# Design review: a minibinder for a Rhodobacterales chemotaxis protein

Target sequence: MERPDKALGELCAASAWEMEQLRSQMQALEDVVLDVLERGTAPTSQELRSLQDFDLVIQTLSGLSGFYRRVQAQVDEAGPADLPAAAAGVTLEKLRDRLRSAGSMAST

Starting binder, 93 residues: MSEEQKKALEEVKEKMKKFEREYKKSGGKGSFKEKAEELIKDVIEVLKKNDLAGKIDDKTAKNIFRRLIIAIKYDYDEEVDEIIEHFLNFFRQ

A model of the two together, with the target as the first chain:
């Protein structure tokens, strides 16, 4: 059993970090799109590679959404918070690992 | 991941590479858009049969194929291989 304010703090910190990474990725993606539009030609191979990051942004958002829905279900059932269990349902491995680590730190 | 699922991913990879080869042979002539839609359908069917379809949403998969077709059209050979590997990695996690 960890302190409630510490667990909430760790969850908020992990969430803020994930949101900032997504914000930064979206800015970079917007730059690529605007570069292509301003130039008026087909995307270069490097620009096409960069647009691949849309897939990661979407999967990260989907993984976070599922994670929070599972946390919500834990709260609705009035059970103890189990953030590692909520993280286990995330399919994107790197996101799952980061969320699992945050949940483990919160239990200290 | 089961051996059957690994074989399914190799089948998906080969379907995508076969499509690239057929495009290059034809110079993109003929029913290329129809053949691209057929590729997507065949890939999705293989994934469904092997319990892999849930690892990617339909719109993300479709947009990966749209980028694949762009890369093939402009002869970005290394990017074609990267896009295929990127797609397959959704199912290896």
């Amino acid at each position: 059993m960890e302190r409630p304010d510490k667990a909430l703090g760790e969850l908020c910190a992990a969430s803020a970090w994930e949101m900032e990474q997504l914000r930064s990725q979206m800015q970079a993606l917007e730059d690529v799109v605007l570069d292509v539009l301003e130039r008026g030609t087909a995307p270069t191979s490097q620009e096409l590679r960069s647009l691949q990051d849309f897939d990661l942004v979407i999967q990260t958002l989907s993984g976070l959404s599922g994670f929070y829905r599972r946390v919500q279900a834990q709260v609705d059932e009035a059970g103890p918070a189990d953030l590692p269990a909520a993280a286990a349902g995330v399919t994107l491995e790197k996101l799952r690992d980061r969320l699992r680590s945050a949940g483990s730190m919160a239990s200290t | 991941m089961s051996e059957e699922q690994k074989k399914a991913l190799e089948e998906v990879k080969e379907k995508m590479k076969k499509f690239e080869r057929e495009y290059k042979k034809s110079g993109g002539k003929g029913s290329f858009k129809e053949k691209a839609e057929e590729l997507i359908k065949d890939v999705i069917e293989v994934l469904k049969k092997n319990d892999l379809a849930g690892k990617i949403d339909d719109k993300t998969a479709k947009n990966i194929f749209r980028r694949l077709i762009i890369a093939i059209k402009y002869d970005y050979d290394e990017e074609v291989d990267e896009i295929i590997e990127h797609f397959l990695n959704f199912f290896r996690q």

The site on the chemotaxis protein is a helical face running from Ser45 to Ser62, flanked by a loop at Ala42 to Thr44 and a segment around Leu92 and Glu93. It mixes nonpolar side chains such as Leu48 with charged and polar ones such as Arg49, Gln52, Asp55 and Gln59. The starting binder meets it mainly with helices 3 and 4.

All structures and outcomes here are computed predictions, with no affinity measurements behind them. Every replacement is in the binder, and each variant is compared with its parent sequence, the best design up to that point.

## Helix 3 and its surroundings

The first variant combines Ile64Leu and Tyr74His in helix 3 with Glu82Asp in helix 4. In the parent, Ile64 rests on the target's Asp55 and Tyr74 on its Ala42, while Glu82 lies against its Arg49 and hydrogen-bonds to its Gln52. In silico, affinity declines sharply, and no reliable pose emerges. A shorter acid may fall short of the glutamine, but the replacements cannot be judged separately.

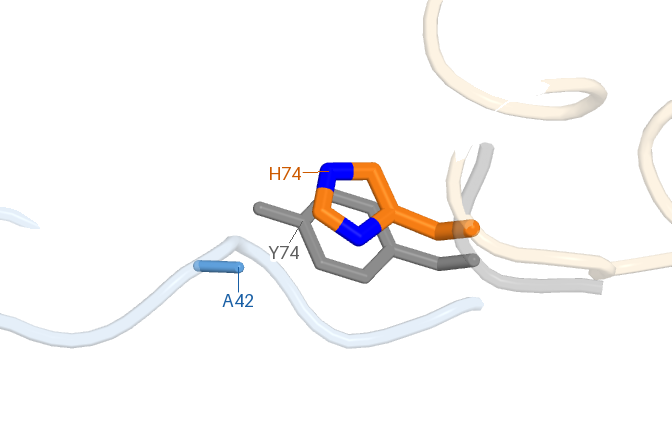
Tyr74His near the target's Ala42, overlaid on the parent's pose, with the old side chain gray, the new one orange and target residues blue. Throughout, dashed lines are the polar contacts of just the one model drawn; a bond that most other predictions lack is treated as absent in the text.

Arg67Gln changes a helix 3 residue that lies against the target's Leu48 and forms a salt bridge with its Asp55. Against the parent sequence, it likely loses on binding by a wide margin. The model cannot place the binder with confidence. Glutamine is shorter and uncharged, so the missing salt bridge is a plausible cause.

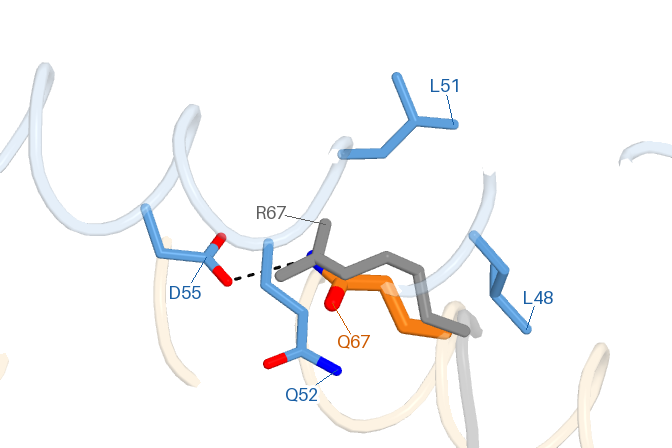
Arg67Gln with the target's Leu48, Leu51, Gln52 and Asp55.

Asp57Ile alters the loop before helix 3, where the aspartate only grazes the target's Ile58 and Gln59. The binding outlook is likely negative. No dependable pose results, and the faint original contacts do not explain why.

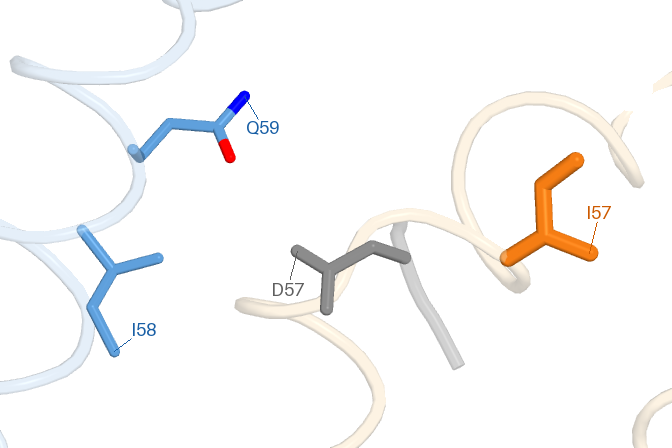
Asp57Ile beside the target's Ile58 and Gln59.

Ile70Trp replaces a helix 3 side chain that touches the target's Leu48. The substitution is predicted to enhance affinity and is carried forward. The tryptophan itself makes no lasting target contact. However, the binder's Arg67 shifts its packing from the target's Leu48 to Leu51, and the backbone of binder Lys55 gains a hydrogen bond to target Gln59. The large ring may act indirectly, by changing how the binder sits.

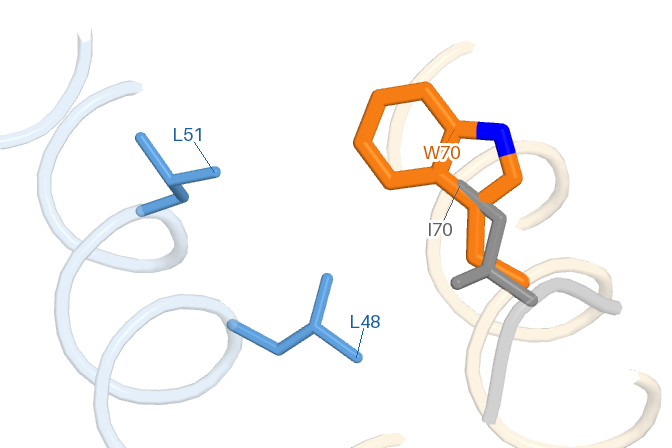
Ile70Trp with the target's Leu48 and Leu51.

Thr60Val exchanges a hydroxyl for a methyl at a helix 3 position resting on the target's Asp55. Computed affinity improves, and this variant becomes the parent sequence. Valine contacts the target's Asp55, Ile58 and Gln59, suggesting that a fully nonpolar side chain of similar size fits better here. The backbone of binder Asp57 now hydrogen-bonds to target Gln59, and binder Phe90 adds target Leu56 and Leu92 to its contacts, although Arg67 loses Leu51.

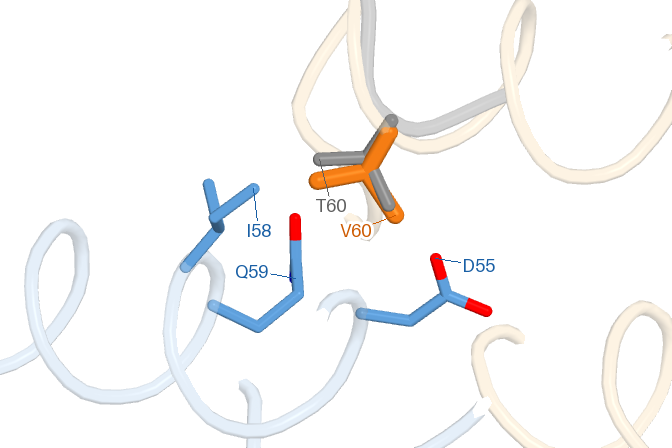
Thr60Val against the target's Asp55, Ile58 and Gln59.

## The loop before helix 3 and nearby helices

The next variant joins Asp57Pro in the loop, Ala71Leu in helix 3 and Ile83Lys in helix 4. Asp57 has its backbone bond to the target's Gln59, while Ala71 and Ile83 just brush the target's Leu48 and Gln52, respectively. This combination likely loses heavily on binding. Its pose is uncertain. Proline lacks a backbone NH and restricts the loop, but added bulk at 71 or charge at 83 could equally be responsible.

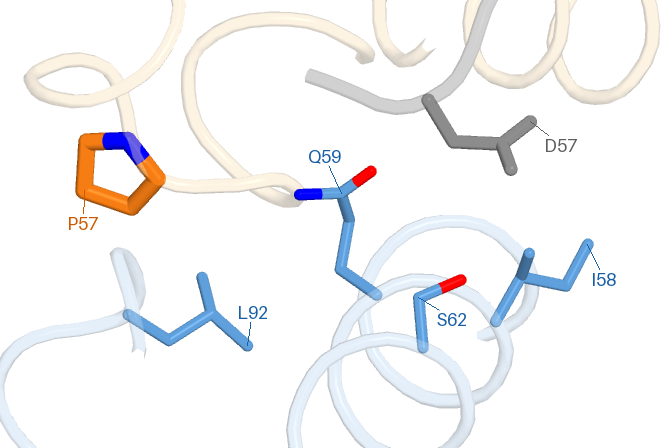
Asp57Pro overlaid on the parent's pose, near the target's Ile58, Gln59, Ser62 and Leu92.

Gly54Asp adds a charge at a loop position with marginal contact to the target's Thr91. The binding outlook is likely neutral, and the parent sequence stays. The aspartate finds no consistent partner, which may explain the indifference, though binder Arg67 regains target Leu51.

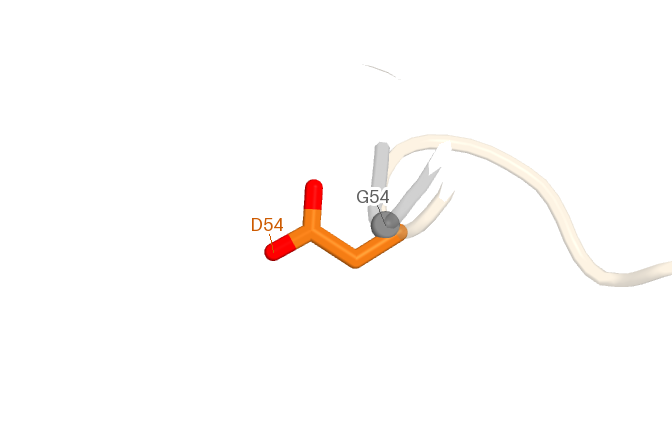
Gly54Asp, with no target residue close enough to draw.

Phe32Pro in helix 2 is then combined with Asp57Ile and Ile64Val. Phe32 has no sustained target contact, Asp57 bonds to the target's Gln59 through its backbone, and Ile64 rests on the target's Asp55. Together they are predicted to enhance affinity, and all three are kept. Ile57 retains the backbone bond and packs against the target's Ile58, Gln59 and Ser62. Val64 only skims Asp55, and Pro32 stays out of the interface.

The added packing is an appealing explanation, yet Asp57Ile alone fared worse in the starting design. Its value may depend on Trp70 and Val60 being present, or the gain may come from the two accompanying replacements.

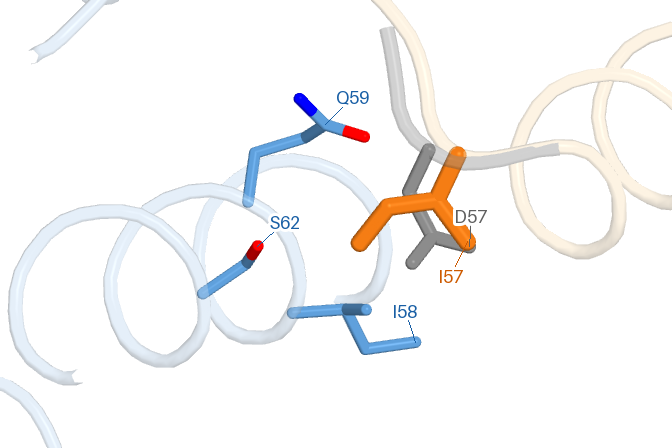
Asp57Ile with the target's Ile58, Gln59 and Ser62.

## Helix 4 and the supporting helices

Phe90Leu changes a helix 4 ring that contacts the target's Asp55, Leu56, Gln59 and Leu92. In silico, affinity falls far below the parent's. Leucine holds none of these contacts steadily, and the binder's Gln93 loses its hydrogen bond to the backbone of target Glu93. Hydrophobicity alone seems insufficient, as the ring's breadth probably lets it bridge the target's helix and loop.

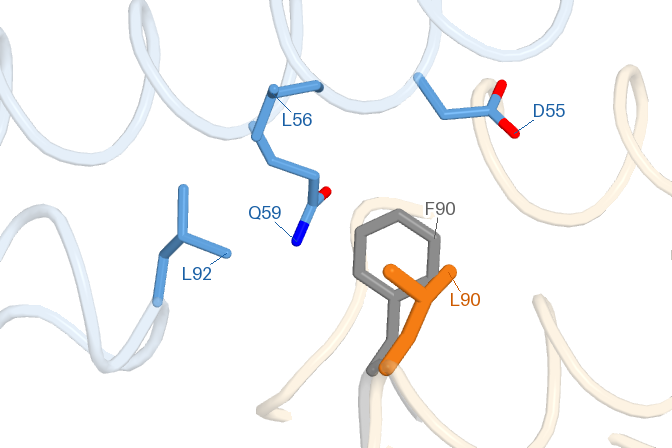
Phe90Leu with the target's Asp55, Leu56, Gln59 and Leu92.

Lys13Glu in helix 1, Ile44Met in helix 2 and Trp70Ile in helix 3 all alter residues without regular target contact. The variant likely loses on binding by a large margin. No convincing pose is found. Reverting position 70 may undo its earlier benefit, but the other replacements could also disturb the fold.

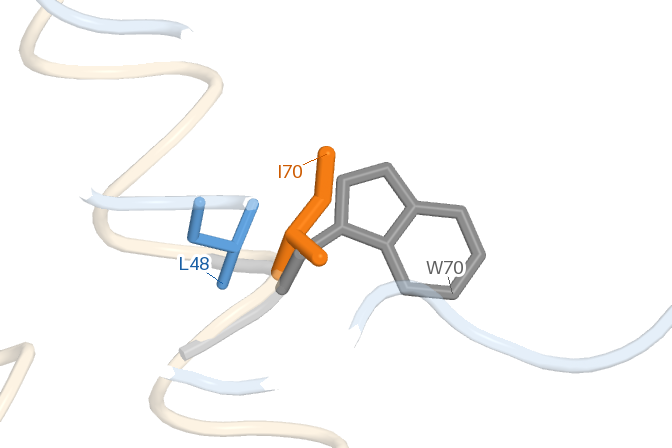
Trp70Ile near the target's Leu48, overlaid on the parent's pose.

Ile40Val, Lys41Glu and Lys49Glu fall in helix 2, and none of the original residues stays in touch with the target. The binding outlook is strongly negative in the prediction. The pose is unresolved, and contacts offer no explanation. Two charge reversals and a smaller hydrophobic side chain might affect the binder's electrostatics or internal packing.

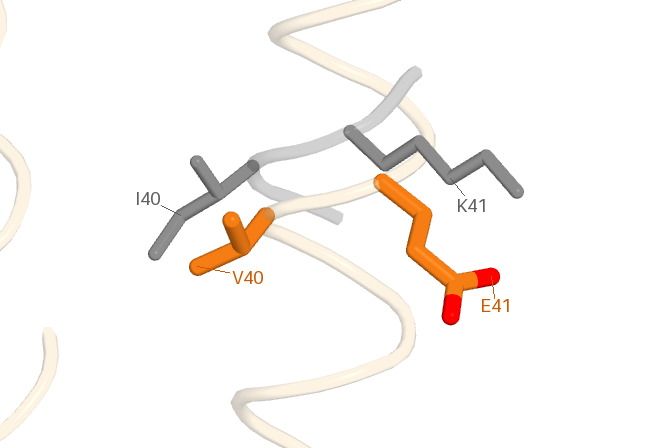
Lys41Glu and Ile40Val overlaid on the parent's pose, with no target residue near enough to draw.

## Loops and the edges of the interface

Tyr76Leu sits in the loop between helices 3 and 4. The tyrosine hydrogen-bonds to the backbone of the target's Pro43 and lies along its Thr44, Ser45 and Leu48. The substitution is predicted to reduce affinity greatly. The binder has no well-defined placement, probably because leucine offers neither the broad ring nor its hydroxyl.

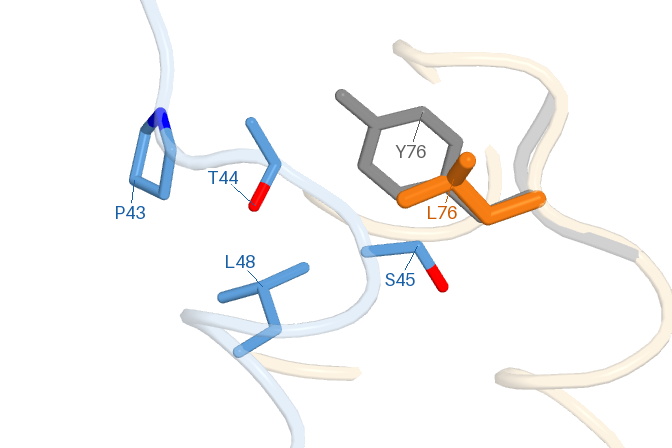
Tyr76Leu overlaid on the parent's pose, with the target's Pro43, Thr44, Ser45 and Leu48.

Ile56Tyr replaces a loop residue that scarcely meets the target's Gln59. Computed affinity drops steeply, with no trustworthy pose. So faint a contact explains little, but isoleucine may support the loop's shape in a way that the larger tyrosine cannot.

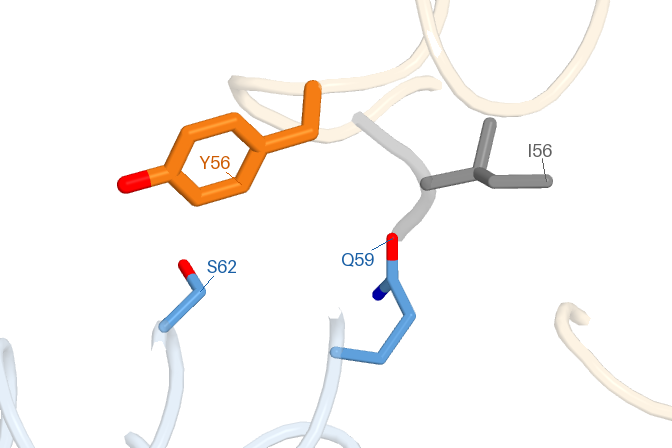
Ile56Tyr overlaid on the parent's pose, near the target's Gln59 and Ser62.

Gly54Asp returns in the current parent sequence, where the glycine has no persistent target contact. It likely ties on binding and is not kept. The aspartate merely brushes the target's Thr91, consistent with a peripheral position.

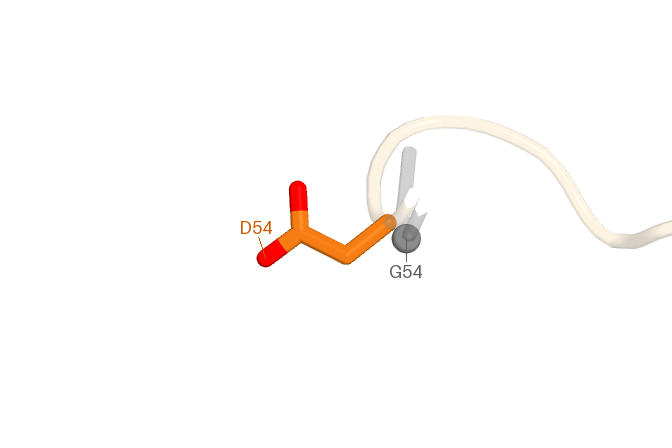
Gly54Asp, with no target residue within drawing range.

Val12Ile and Phe19Leu in helix 1 accompany Lys41Glu in helix 2, all at positions lacking stable target contact. The binding outlook is likely very negative. The model settles on no clear pose, and altered core packing is one possible cause. Lys41Glu also appears in the earlier helix 2 variant but is never tested alone.

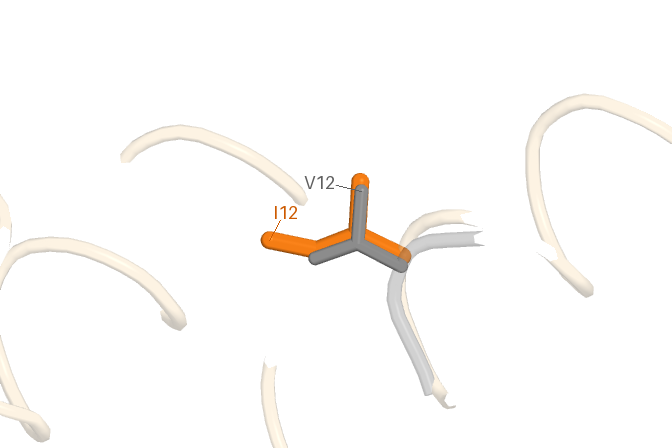
Val12Ile overlaid on the parent's pose, with no target residue close enough to show.

Asp58Pro changes a residue at the start of helix 3 that does not regularly touch the target. The substitution is predicted to be neutral for affinity and is not retained. Proline makes no steady contact either, and is often tolerated in a helix's first turn.

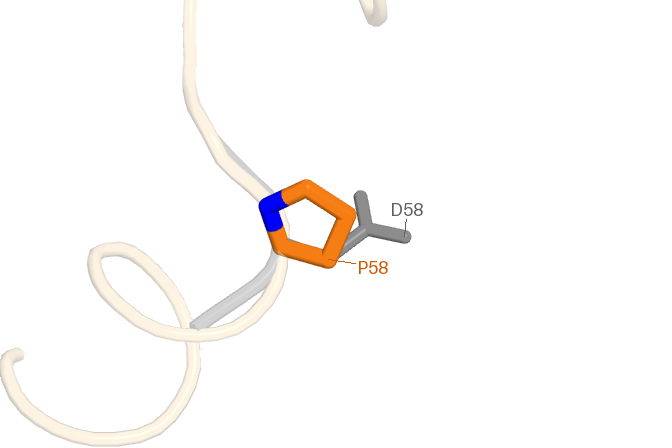
Asp58Pro, with no target residue near enough to show.

## What the predictions favor at this site

The best design carries Phe32Pro, Asp57Ile, Thr60Val, Ile64Val and Ile70Trp. It is predicted to bind far better than the start, with a confidently modelled interface.

Final sequence: MSEEQKKALEEVKEKMKKFEREYKKSGGKGSPKEKAEELIKDVIEVLKKNDLAGKIIDKVAKNVFRRLIWAIKYDYDEEVDEIIEHFLNFFRQ

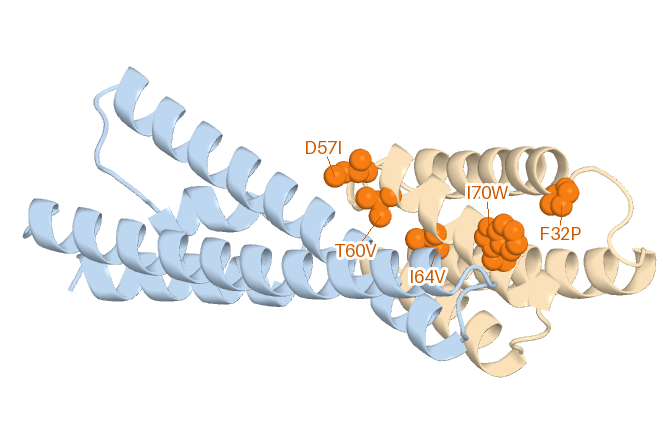
The final complex, with the target pale blue, the binder pale orange and side chains that differ from the start as orange spheres.

The predictions favor a positive charge at binder position 67, where arginine pairs with the target's Asp55, and an aromatic ring at each end of the site. Binder Tyr76 bonds to the backbone of target Pro43, while binder Phe90 spans target Leu56 and Leu92. Glutamine at 67 and leucine at either aromatic position are each strongly disfavored.

Near the target's Ile58 and Gln59, the model prefers nonpolar valine to threonine at binder position 60, alongside backbone hydrogen bonds from binder residues 55 and 57. Isoleucine at 57 adds packing, but is supported only in the final combination. Tryptophan at 70 appears to help indirectly.

Helix 4 supplies polar partners whose individual worth is untested: Glu79 for the target's Arg49, Glu82 for its Gln52 and His86 for its Asp55. Binder positions 54 and 58 tolerate the replacements tried, without predicted gain. The predictions argue against tyrosine at binder position 56, and against assuming that helices 1 and 2 are free to change because they lie away from the target.